Editing a minibinder against an SRPBCC family protein

The target was an SRPBCC family protein from Dermacoccaceae.

Target sequence: MCCKLLGWSVAPSVEHPPSRRASAVNSFSARNVSEETVPYDVDALWEVLTDAKTLQKLTPLVHRITPDGDRWLWEMTSVPVLNQKFKPVFTALMDFDPKKGISYSHDPARSDELVAVDGIYTLTPVDGGTHLSIDIDITARMPFPKIMGPAVRTAMTVVMTQMGNGFARNLDKHLR

Starting binder sequence: ESKEEKREFVEEFLEITERFIEELKRRLKENEDGDDEAEIFKAQIKALEDKKKKIKLKFALNQ

Structure prediction before any mutation:
């Protein structure tokens, strides 16, 4: 894996608040919990959620997913958070419980990565489709002051929601 | 923490947040394509405006 991807695009795109230690890197976490019943059977949904090429195609802001066994490398495109853009790269340890659940956990051997993603997808067959429960926690090191934590987390949650909305639309087109 | 420290924190947070909102609006104006990036900027602006409003209201109610 190339170490050139630092997870940030440093763009001097703003008159910063005066030297708020803008170069200081702090850690921010955001959690997204959602549930939805979708009109697809669990087998069809499972095939999408466990195929790296399909996920790559259907998930907004994803450039490439490279599986190496249960260790999946995610390379994102340019992700805007407030006045910054960055290209996160993170390694997820995947744990598949066939047609019931998928766990993502950040690879502890990759503490050099600026983004860690941990999450659980739960699939339950129901009348007319599948109940999908999603619980994702993202921790990112970004050059924002700690006082801006609430704004940073808000922006992170917006990105996660927009990615989820886009995935849902793409999934519908794919499974139609 | 003291009431005055909390007020100064909130005022600084709101000031900096407003500067981010203004910057995002400027970028959105320059990016007329309506691409995925523009939609994220729009959503972030809306969410930050809502956050500001909630914090201002909460602070006013606790005074």
């Amino acid at each position: 894996m190339c170490c050139k991807l630092l997870g940030w695009s440093v763009a001097p795109s703003v008159e910063h608040p005066p030297s708020r230690r803008a170069s200081a890197v702090n850690s921010f976490s955001a959690r997204n919990v959602s549930e939805e019943t979708v009109p697809y059977d669990v087998d069809a949904l499972w095939e999408v959620l466990t195929d790296a090429k399909t996920l790559q195609k259907l998930t907004p802001l994803v450039h490439r997913i490279t599986p190496d066994g249960d260790r999946w490398l995610w390379e994102m495109t340019s992700v805007p958070v407030l006045n910054q853009k960055f290209k996160p790269v993170f390694t997820a340890l995947m744990d598949f419980d066939p047609k019931k659940g998928i766990s993502y956990s950040h690879d502890p051997a990759r503490s050099d990565e600026l983004v860690a993603v941990d999450g659980i997808y739960t699939l339950t067959p129901v009348d007319g489709g599948t109940h999908l429960s999603i619980d994702i926690d993202i921790t990112a090191r970004m050059p924002f002051p700690k006082i801006m934590g609430p704004a940073v987390r808000t922006a992170m949650t917006v990105v996660m929601t927009q990615m989820g909305n886009g995935f849902a639309r793409n999934l519908d087109k794919h499974l139609r | 923490e003291s009431k005055e420290e909390k007020r100064e924190f909130v005022e600084e947070f709101l000031e900096i947040t407003e500067r981010f909102i203004e910057e995002l609006k400027r970028r959105l104006k320059e990016n007329e394509d309506g691409d995925d990036e523009a939609e994220i900027f729009k959503a972030q602006i809306k969410a930050l405006e809502d956050k500001k409003k909630k914090i201002k209201l909460k602070f006013a109610l606790n005074q």

No binding measurements entered this account; every structure and every effect was predicted.

1. The first trial made the edit p.Glu23Ser in helix 1 of the binder, where Glu23 only grazed the target's Asn83. I'd call it a predicted winner for binding, compared with the starting design. Ser23 grazed the same residue, so the contacts did not explain the gain, although shedding a charge at the edge of the interface may have helped. This variant became the template, the best design so far and the base for further edits.

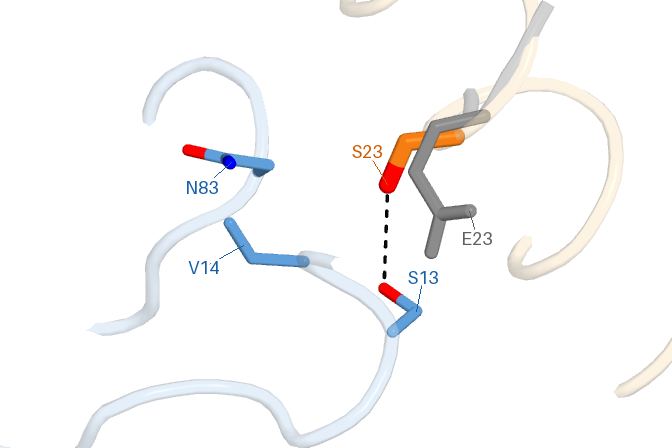
The edit p.Glu23Ser near the target's Ser13, Val14 and Asn83, with the old side chain gray, the new one orange and target residues blue. These views use one predicted model apiece and draw its polar contacts as dashes; the text follows the consensus of the predictions, so the two can differ.

2. This trial paired p.Leu24Phe in helix 1 with p.Glu37Ala in helix 2. Leu24 had rested against the target's Leu82, and Glu37 had formed a salt bridge with its Lys85. The pair yielded a binder predicted to grip far less firmly than the template, which was kept. Phe24 touched the target's Leu82 and Asn83, while Ala37 lost the bridge and just brushed Pro80. The binder's Phe20 and Arg27 also lost packing against the target's Phe144 and Asn83, respectively. The larger ring may have displaced its neighbors, but neither edit was tested alone.

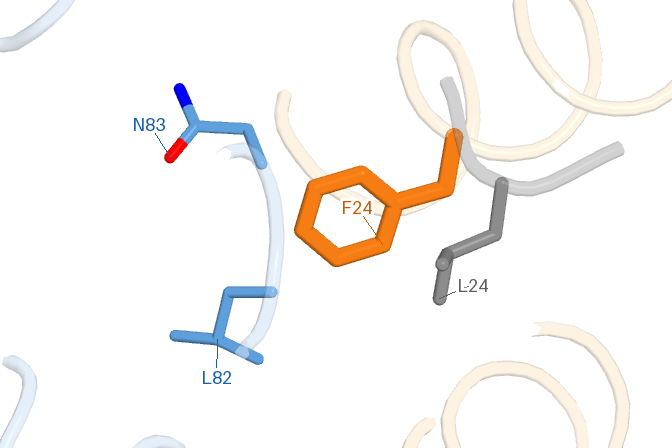
The edit p.Leu24Phe beside the target's Leu82 and Asn83.

3. Helix 1 received p.Phe9Tyr, p.Phe13Trp and p.Leu24Pro. On the target, Phe9 had touched Ile147, Phe13 had touched Met148, Pro150 and Ala151, and Leu24 had touched Leu82. In this binder, the edits reduced predicted binding and were dropped. Tyr9 kept its partner, Trp13 traded Met148 for Ile147, and Pro24 added Asn83. Despite some new contacts elsewhere, the binder's Arg27 lost its hold on the target's Asn83, and Phe20 left Leu82. Proline cannot donate a helical backbone hydrogen bond, so a distorted helix was one plausible cause.

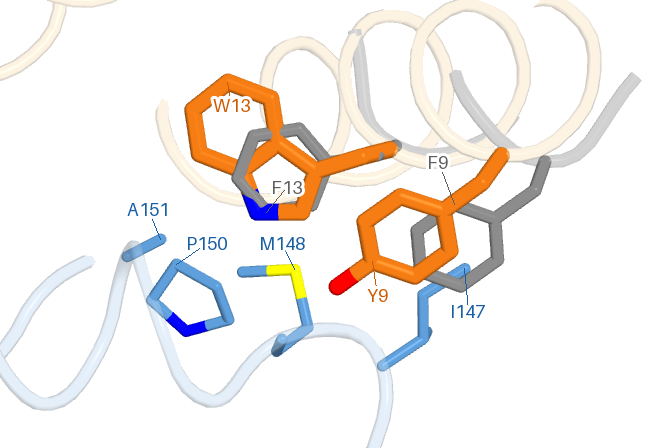
The edits p.Phe13Trp and p.Phe9Tyr with the target's Ile147, Met148, Pro150 and Ala151.

4. Next came p.Arg19Ser and p.Arg27Tyr in helix 1, with p.Ala43Ile in helix 2. Arg19 had no lasting target contact, Arg27 had hydrogen-bonded to the backbone of the target's Asn83, and Ala43 had lain against its Gln162. Predicted binding after these edits was worse than that of the template, which stayed. Ser19 remained out of contact, Tyr27 hydrogen-bonded to the target's Lys85 instead, and Ile43 added Val158. The extra packing evidently did not suffice, and the cost could not be assigned to one edit.

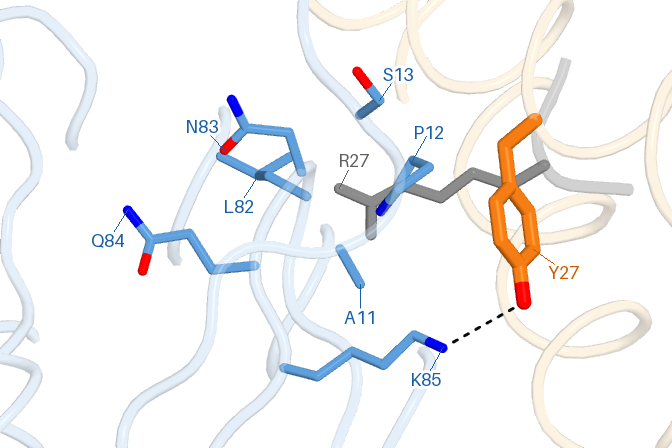
The edit p.Arg27Tyr near the target's Ala11 to Ser13 and Leu82 to Lys85.

5. The single edit p.Ile40Val shortened a helix 2 side chain that touched the target's Leu61, Pro80 and Gln162. Given this edit, the variant was expected to fall short of the template in binding, and Ile40 was retained. Val40 kept Pro80 and Gln162 but no longer reached Leu61. Valine is only one carbon smaller, which suggested that this hydrophobic site needed isoleucine's full reach.

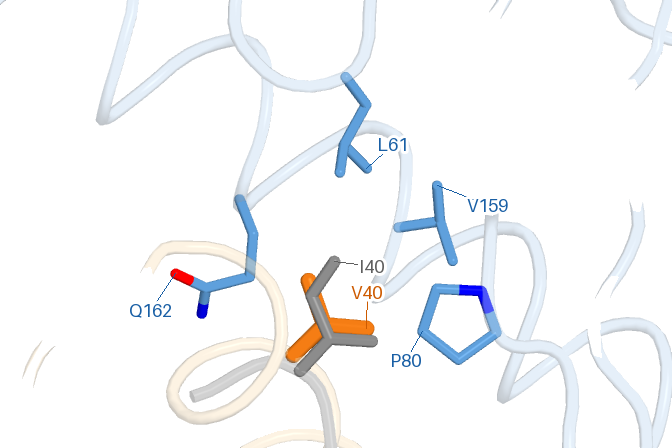
The edit p.Ile40Val among the target's Leu61, Pro80, Val159 and Gln162.

6. This trial combined p.Phe20Ile and p.Gln44Glu. Phe20, in helix 1, had nestled among the target's Leu82, Asn83, Phe144 and Met148. Gln44, in helix 2, had hydrogen-bonded to the backbone of the target's Pro80 and Leu82 and touched Ala155 and Val158. For predicted binding, the pair was very harmful, and it was discarded. The variant could not be placed reliably on the target, so its contacts were unknown. Losing a large ring and burying a charge in nonpolar surroundings were both likely costs.

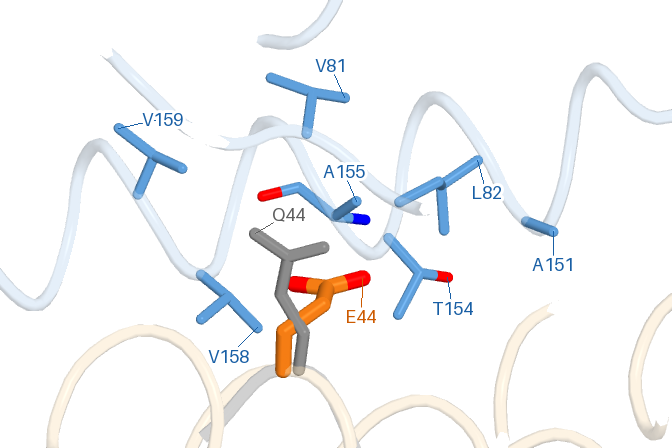
The edit p.Gln44Glu, overlaid on the earlier design's pose, with target residues including Leu82, Ala155 and Val158.

7. The edits were p.Arg26Glu, p.Arg27Lys and p.Ile40Trp. Arg26, in helix 1, had no regular partner, Arg27 had held the target's Asn83, and Ile40 had touched its Leu61, Pro80 and Gln162. I'd call this set a heavy loser for predicted binding, and the template stood. No trustworthy binding arrangement emerged. Tryptophan may have been too bulky for a site that suited isoleucine, though the other edits could have contributed.

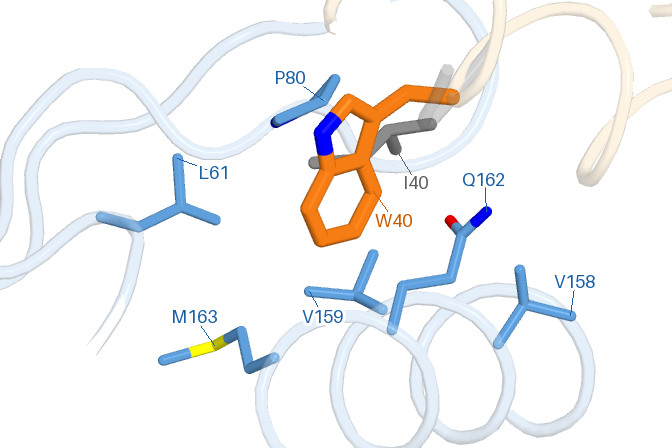
The edit p.Ile40Trp with target residues including Leu61, Pro80 and Gln162.

8. In helix 2, p.Ala47Ser added a hydroxyl to a residue that lightly brushed the target's Thr154 and Val158. It yielded a binder predicted to grip less firmly than the template, so Ala47 stayed. Ser47 made the same faint contacts, while the binder's Ile40 lost the target's Leu61, as had happened with valine there. A hydroxyl without a partner, or serine's weaker preference for helices, may have unsettled the fit.

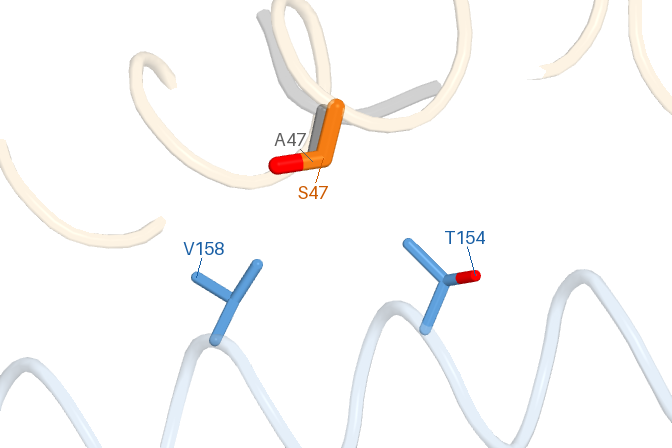
The edit p.Ala47Ser facing the target's Thr154 and Val158.

9. Here p.Phe20Tyr accompanied p.Arg27Tyr. Phe20 had touched the target's Leu82, Asn83, Phe144 and Met148, and Arg27 had bonded to the Asn83 backbone. In this binder, the edits did not appreciably alter predicted binding, and the template was unchanged. Tyr20 preserved the ring's contacts, Tyr27 hydrogen-bonded to the target's Lys85, and the binder's Phe41 also reached Lys85. Since Tyr27 was tolerated here, the loss in trial 4 more probably came from position 19 or 43.

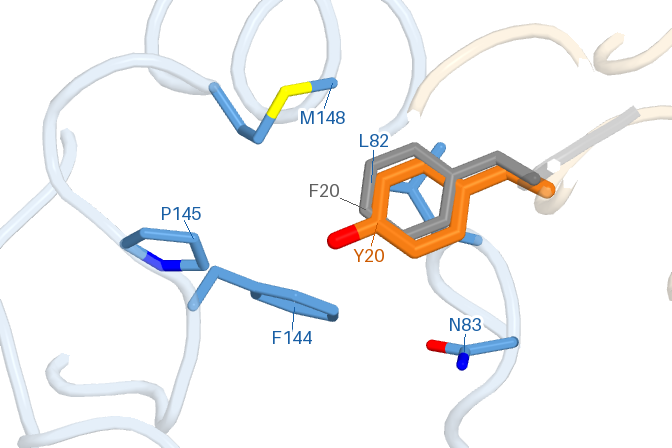
The edit p.Phe20Tyr among the target's Leu82, Asn83, Phe144, Pro145 and Met148.

10. This trial made p.Glu12Tyr and p.Arg26Glu in helix 1, and p.Leu48Asp in helix 2. Glu12 had leaned on the target's Ile147, Arg26 had no consistent contact, and Leu48 had touched the target's Leu82 and Ala151. Predicted binding after the edits was far worse than that of the template, and none was kept. The complex was too uncertain to interpret. Aspartate on a hydrophobic patch was the chemical suspect, although p.Arg26Glu had also appeared in the steep loss of trial 7.

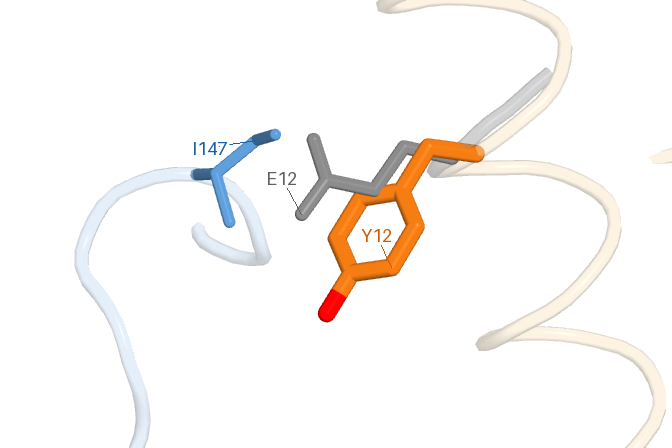
The edit p.Glu12Tyr, overlaid on the earlier design's pose, beside the target's Ile147.

11. The edits p.Phe9Met, p.Phe13Met and p.Phe41Tyr came together. Phe9 had touched the target's Ile147, Phe13 its Met148, Pro150 and Ala151, and Phe41, in helix 2, its Pro80. Given these edits, the variant was expected to bind less well than the template and was set aside. Met9 made no stable contact, Met13 kept only Pro150, and Tyr41 still met Pro80. Flexible methionines probably covered this nonpolar surface less well than the flat rings had.

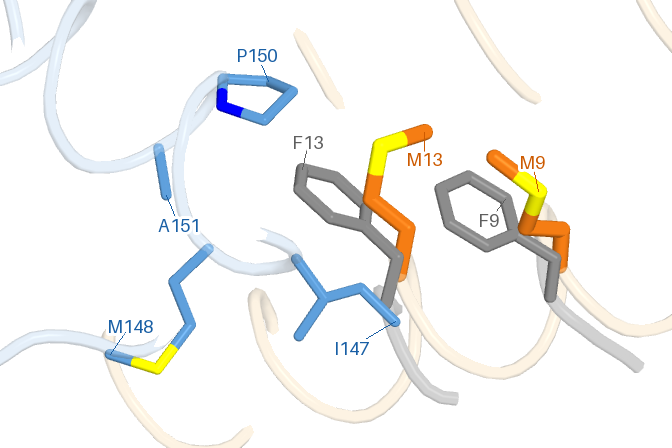
The edits p.Phe13Met and p.Phe9Met with the target's Ile147, Met148, Pro150 and Ala151.

12. On its own, p.Glu37Ile replaced the binder residue that formed a salt bridge with the target's Lys85. For predicted binding, the edit was inconsequential, and it was not adopted. Ile37 settled against the target's Pro80, and the binder's Asp33 took over the bridge, while Arg27 lost its packing with Asn83. Glu37 thus seemed replaceable, at least when a neighbor compensated, which cast more suspicion on p.Leu24Phe in trial 2.

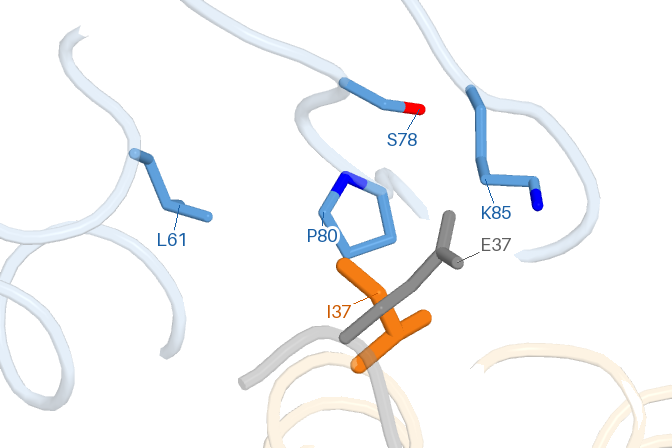
The edit p.Glu37Ile near the target's Leu61, Ser78, Pro80 and Lys85.

13. This trial joined p.Arg19Gln to p.Ala43Tyr. Arg19 had lacked a steady partner, and Ala43 had touched the target's Gln162. I'd call the pair a predicted loser for binding, so the template remained. Gln19 skimmed the target's Pro18, and Tyr43 still met only Gln162. The binder's Glu37 gained a hydrogen bond to the target's Ser78, while Arg27 lost packing against Asn83. Bulk at position 43 may have been unwelcome, but both this trial and trial 4 also removed Arg19.

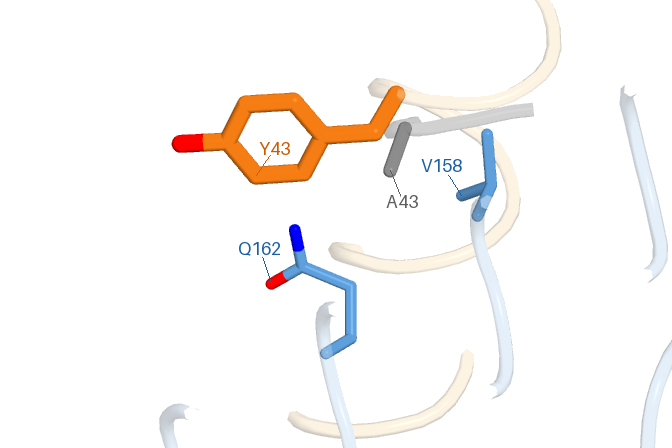
The edit p.Ala43Tyr beside the target's Val158 and Gln162.

14. The edits were p.Phe13Ile, p.Phe41Leu and p.Gln44Glu. On the target, Phe13 had covered Met148, Pro150 and Ala151, Phe41 had touched Pro80, and Gln44 had bonded to the backbone of Pro80 and Leu82. They yielded a binder predicted to grip far less firmly than the template, and were dropped. As in trial 6, a variant carrying Glu44 had no dependable placement. A buried carboxylate, unable to donate hydrogen bonds, was a likely cause, though aromatic rings were lost both times too.

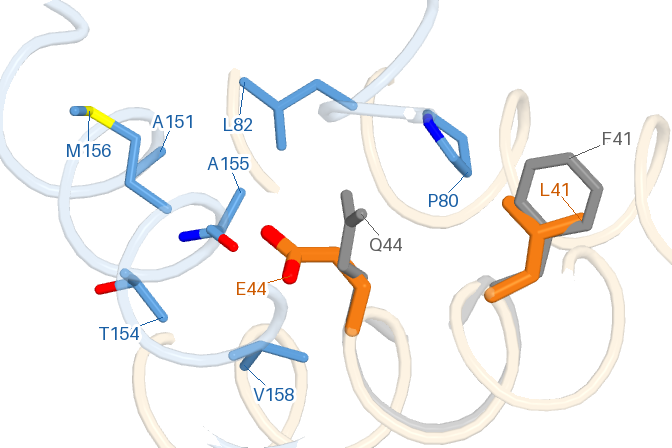
The edits p.Gln44Glu and p.Phe41Leu, overlaid on the earlier design's pose, with target residues including Pro80, Leu82, Ala155 and Val158.

15. This trial paired p.Phe9Arg with p.Gln44Leu. Phe9 had touched the target's Ile147, and Gln44 had combined its backbone hydrogen bonds with packing against the target's Ala155 and Val158. In this binder, the edits greatly boosted predicted binding, and the variant became the template. Arg9 kept Ile147, while Leu44 gave up the hydrogen bonds and touched Ala155, Val158 and Val159. The binder also shifted: its Ile16 gained the target's Leu82, Phe144 and Pro145, its Phe13 left Pro150, and its Phe20 left Leu82 and Asn83. A nonpolar residue at 44 probably suited the target's hydrophobic helix face and allowed this reseating, but Arg9 may have shared the credit.

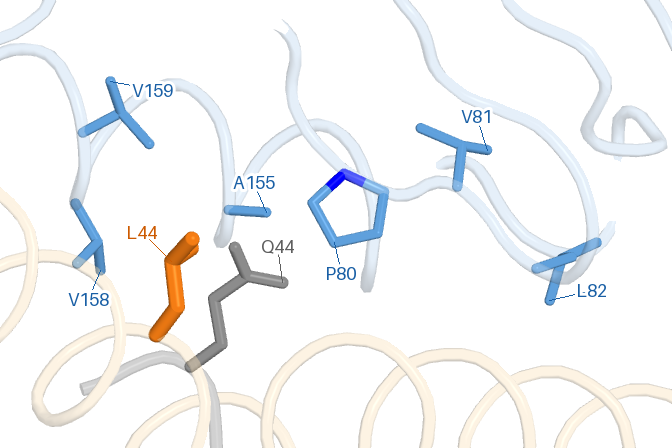
The edit p.Gln44Leu among the target's Pro80, Val81, Leu82, Ala155, Val158 and Val159.

16. Helix 1 received p.Ile16Leu and p.Ser23Glu, the latter restoring the original residue. Ile16 had touched the target's Leu82, Phe144, Pro145 and Met148, and Ser23 now lay against Leu82. Predicted binding after the edits was worse than that of the template, which was kept. Leu16 retained only Met148, and Glu23 had no steady contact. Amid other gains and losses, the binder's Asp36 lost a hydrogen bond to the target's Asn170. Isoleucine's branching may have fitted better, and the result agreed with the preference for Ser23 in trial 1.

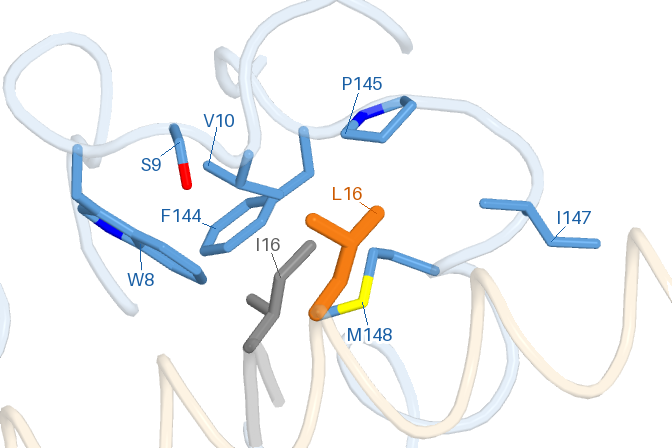
The edit p.Ile16Leu with target residues including Phe144, Pro145, Ile147 and Met148.

17. Next were p.Phe20Trp in helix 1, and p.Phe41Trp and p.Lys51Leu in helix 2. Phe20 had touched the target's Phe144, while Phe41 only skimmed its Val79 and Pro80, and Lys51 its Pro150 and Thr154. Given these edits, the variant was expected to surpass the template in binding, and replaced it. Trp20 kept Phe144, added Ala151, Val152 and Ala155, and hydrogen-bonded to the Pro80 backbone. Trp41 lay against Leu61, Val79 and Pro80, and Leu51 against Pro150 and Ala151. The binder's Leu44 lost the target's Val158 and Val159. The new side chains probably filled nonpolar space left open after the shift, though their separate shares were unknown.

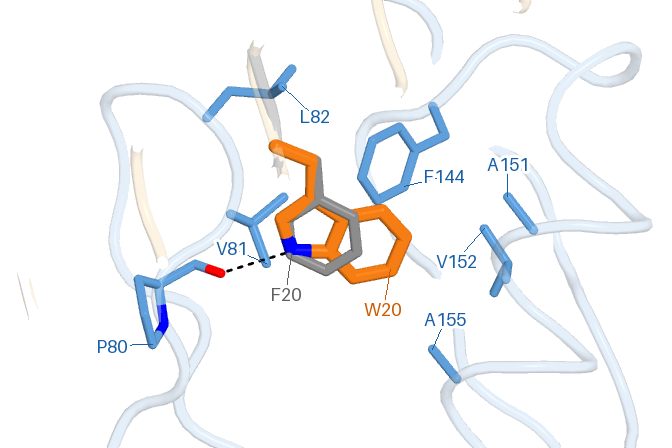
The edit p.Phe20Trp with target residues including Pro80, Phe144, Ala151, Val152 and Ala155.

18. The edit p.Lys58Asp reversed a charge late in helix 2, where Lys58 had no lasting target contact. For predicted binding, it made no real difference, and the template stayed. Asp58 was also out of contact, which likely explained why the charge mattered so little.

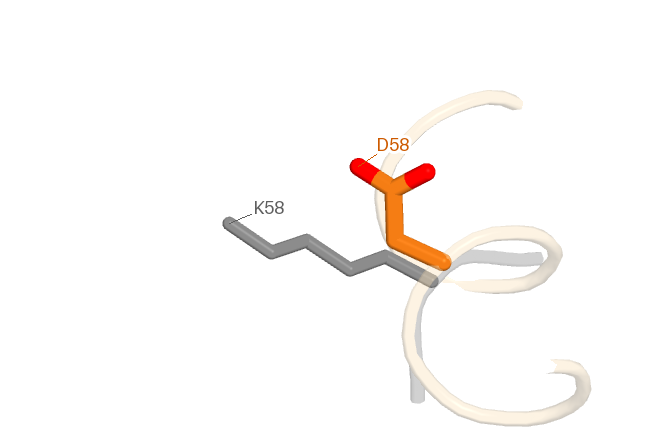
The edit p.Lys58Asp, with no target residue close enough to be drawn.

19. The edits p.Ile55Val and p.Phe59Tyr changed helix 2 residues that did not regularly touch the target. I'd call them neutral for predicted binding, and they were not carried forward. Neither new residue engaged the target, so these conservative changes probably left the interface undisturbed.

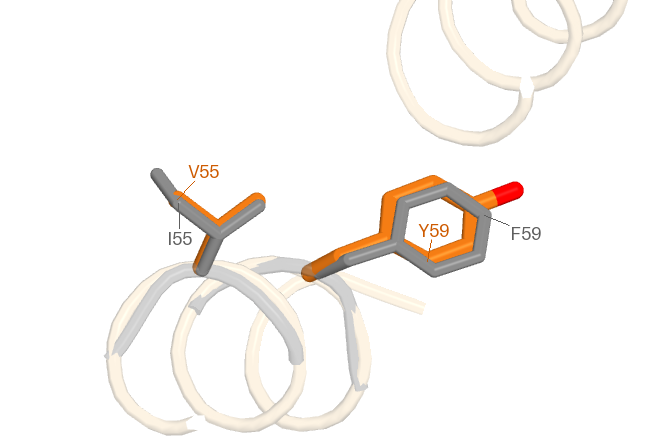
The edits p.Ile55Val and p.Phe59Tyr, with no target residue close enough to be drawn.

The best design overall came from trial 17 and carried p.Phe9Arg, p.Phe20Trp, p.Glu23Ser, p.Phe41Trp, p.Gln44Leu and p.Lys51Leu. It was predicted to bind far better than the starting design, with a confidently modelled interface.

Final binder sequence: ESKEEKRERVEEFLEITERWIESLKRRLKENEDGDDEAEIWKALIKALEDLKKKIKLKFALNQ

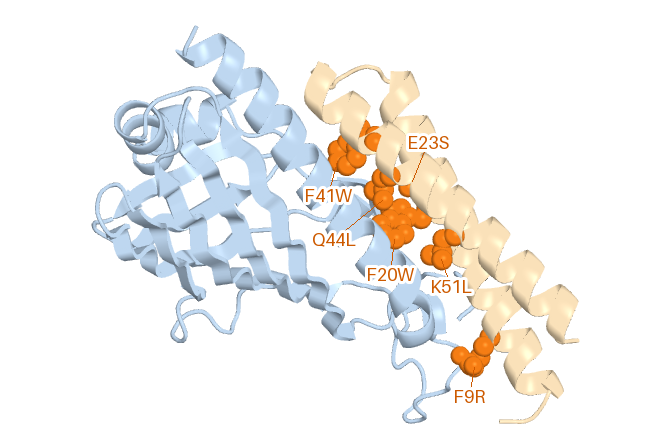
The whole final complex, with the target pale blue, the binder pale orange and the side chains that differ from the start as orange spheres.

The predictions favored a largely hydrophobic face across both binder helices. In helix 1, that meant aromatic Phe13 over the target's Ile147, Met148, Pro150 and Ala151, branched Ile16 against its Leu82, Phe144, Pro145 and Met148, and Trp20 supplying both bulk and a hydrogen bond to its Pro80 backbone. Small Ser23 and aliphatic Leu24 sat beside the target's Leu82 and Pro80. In helix 2, Ile40 and the large Trp41 covered the target's Leu61 region, while leucines at 44, 48 and 51 lined its helix from Pro150 to Ala155. Polar contacts framed this core, with the binder's Glu12 paired to the target's Arg21, Asp36 to Arg169 and Asn170, and Arg27 and Glu37 to the backbone of Ser78 and Leu61, respectively.

Single edits argued against glutamate at binder position 23, valine at 40 and serine at 47. Less certainly, because the edits came in groups, the predictions disfavored acidic residues at 44 or 48, glutamate at 26, loss of the ring at 13 or 20, proline or phenylalanine at 24, and bulky residues at 40 or 43.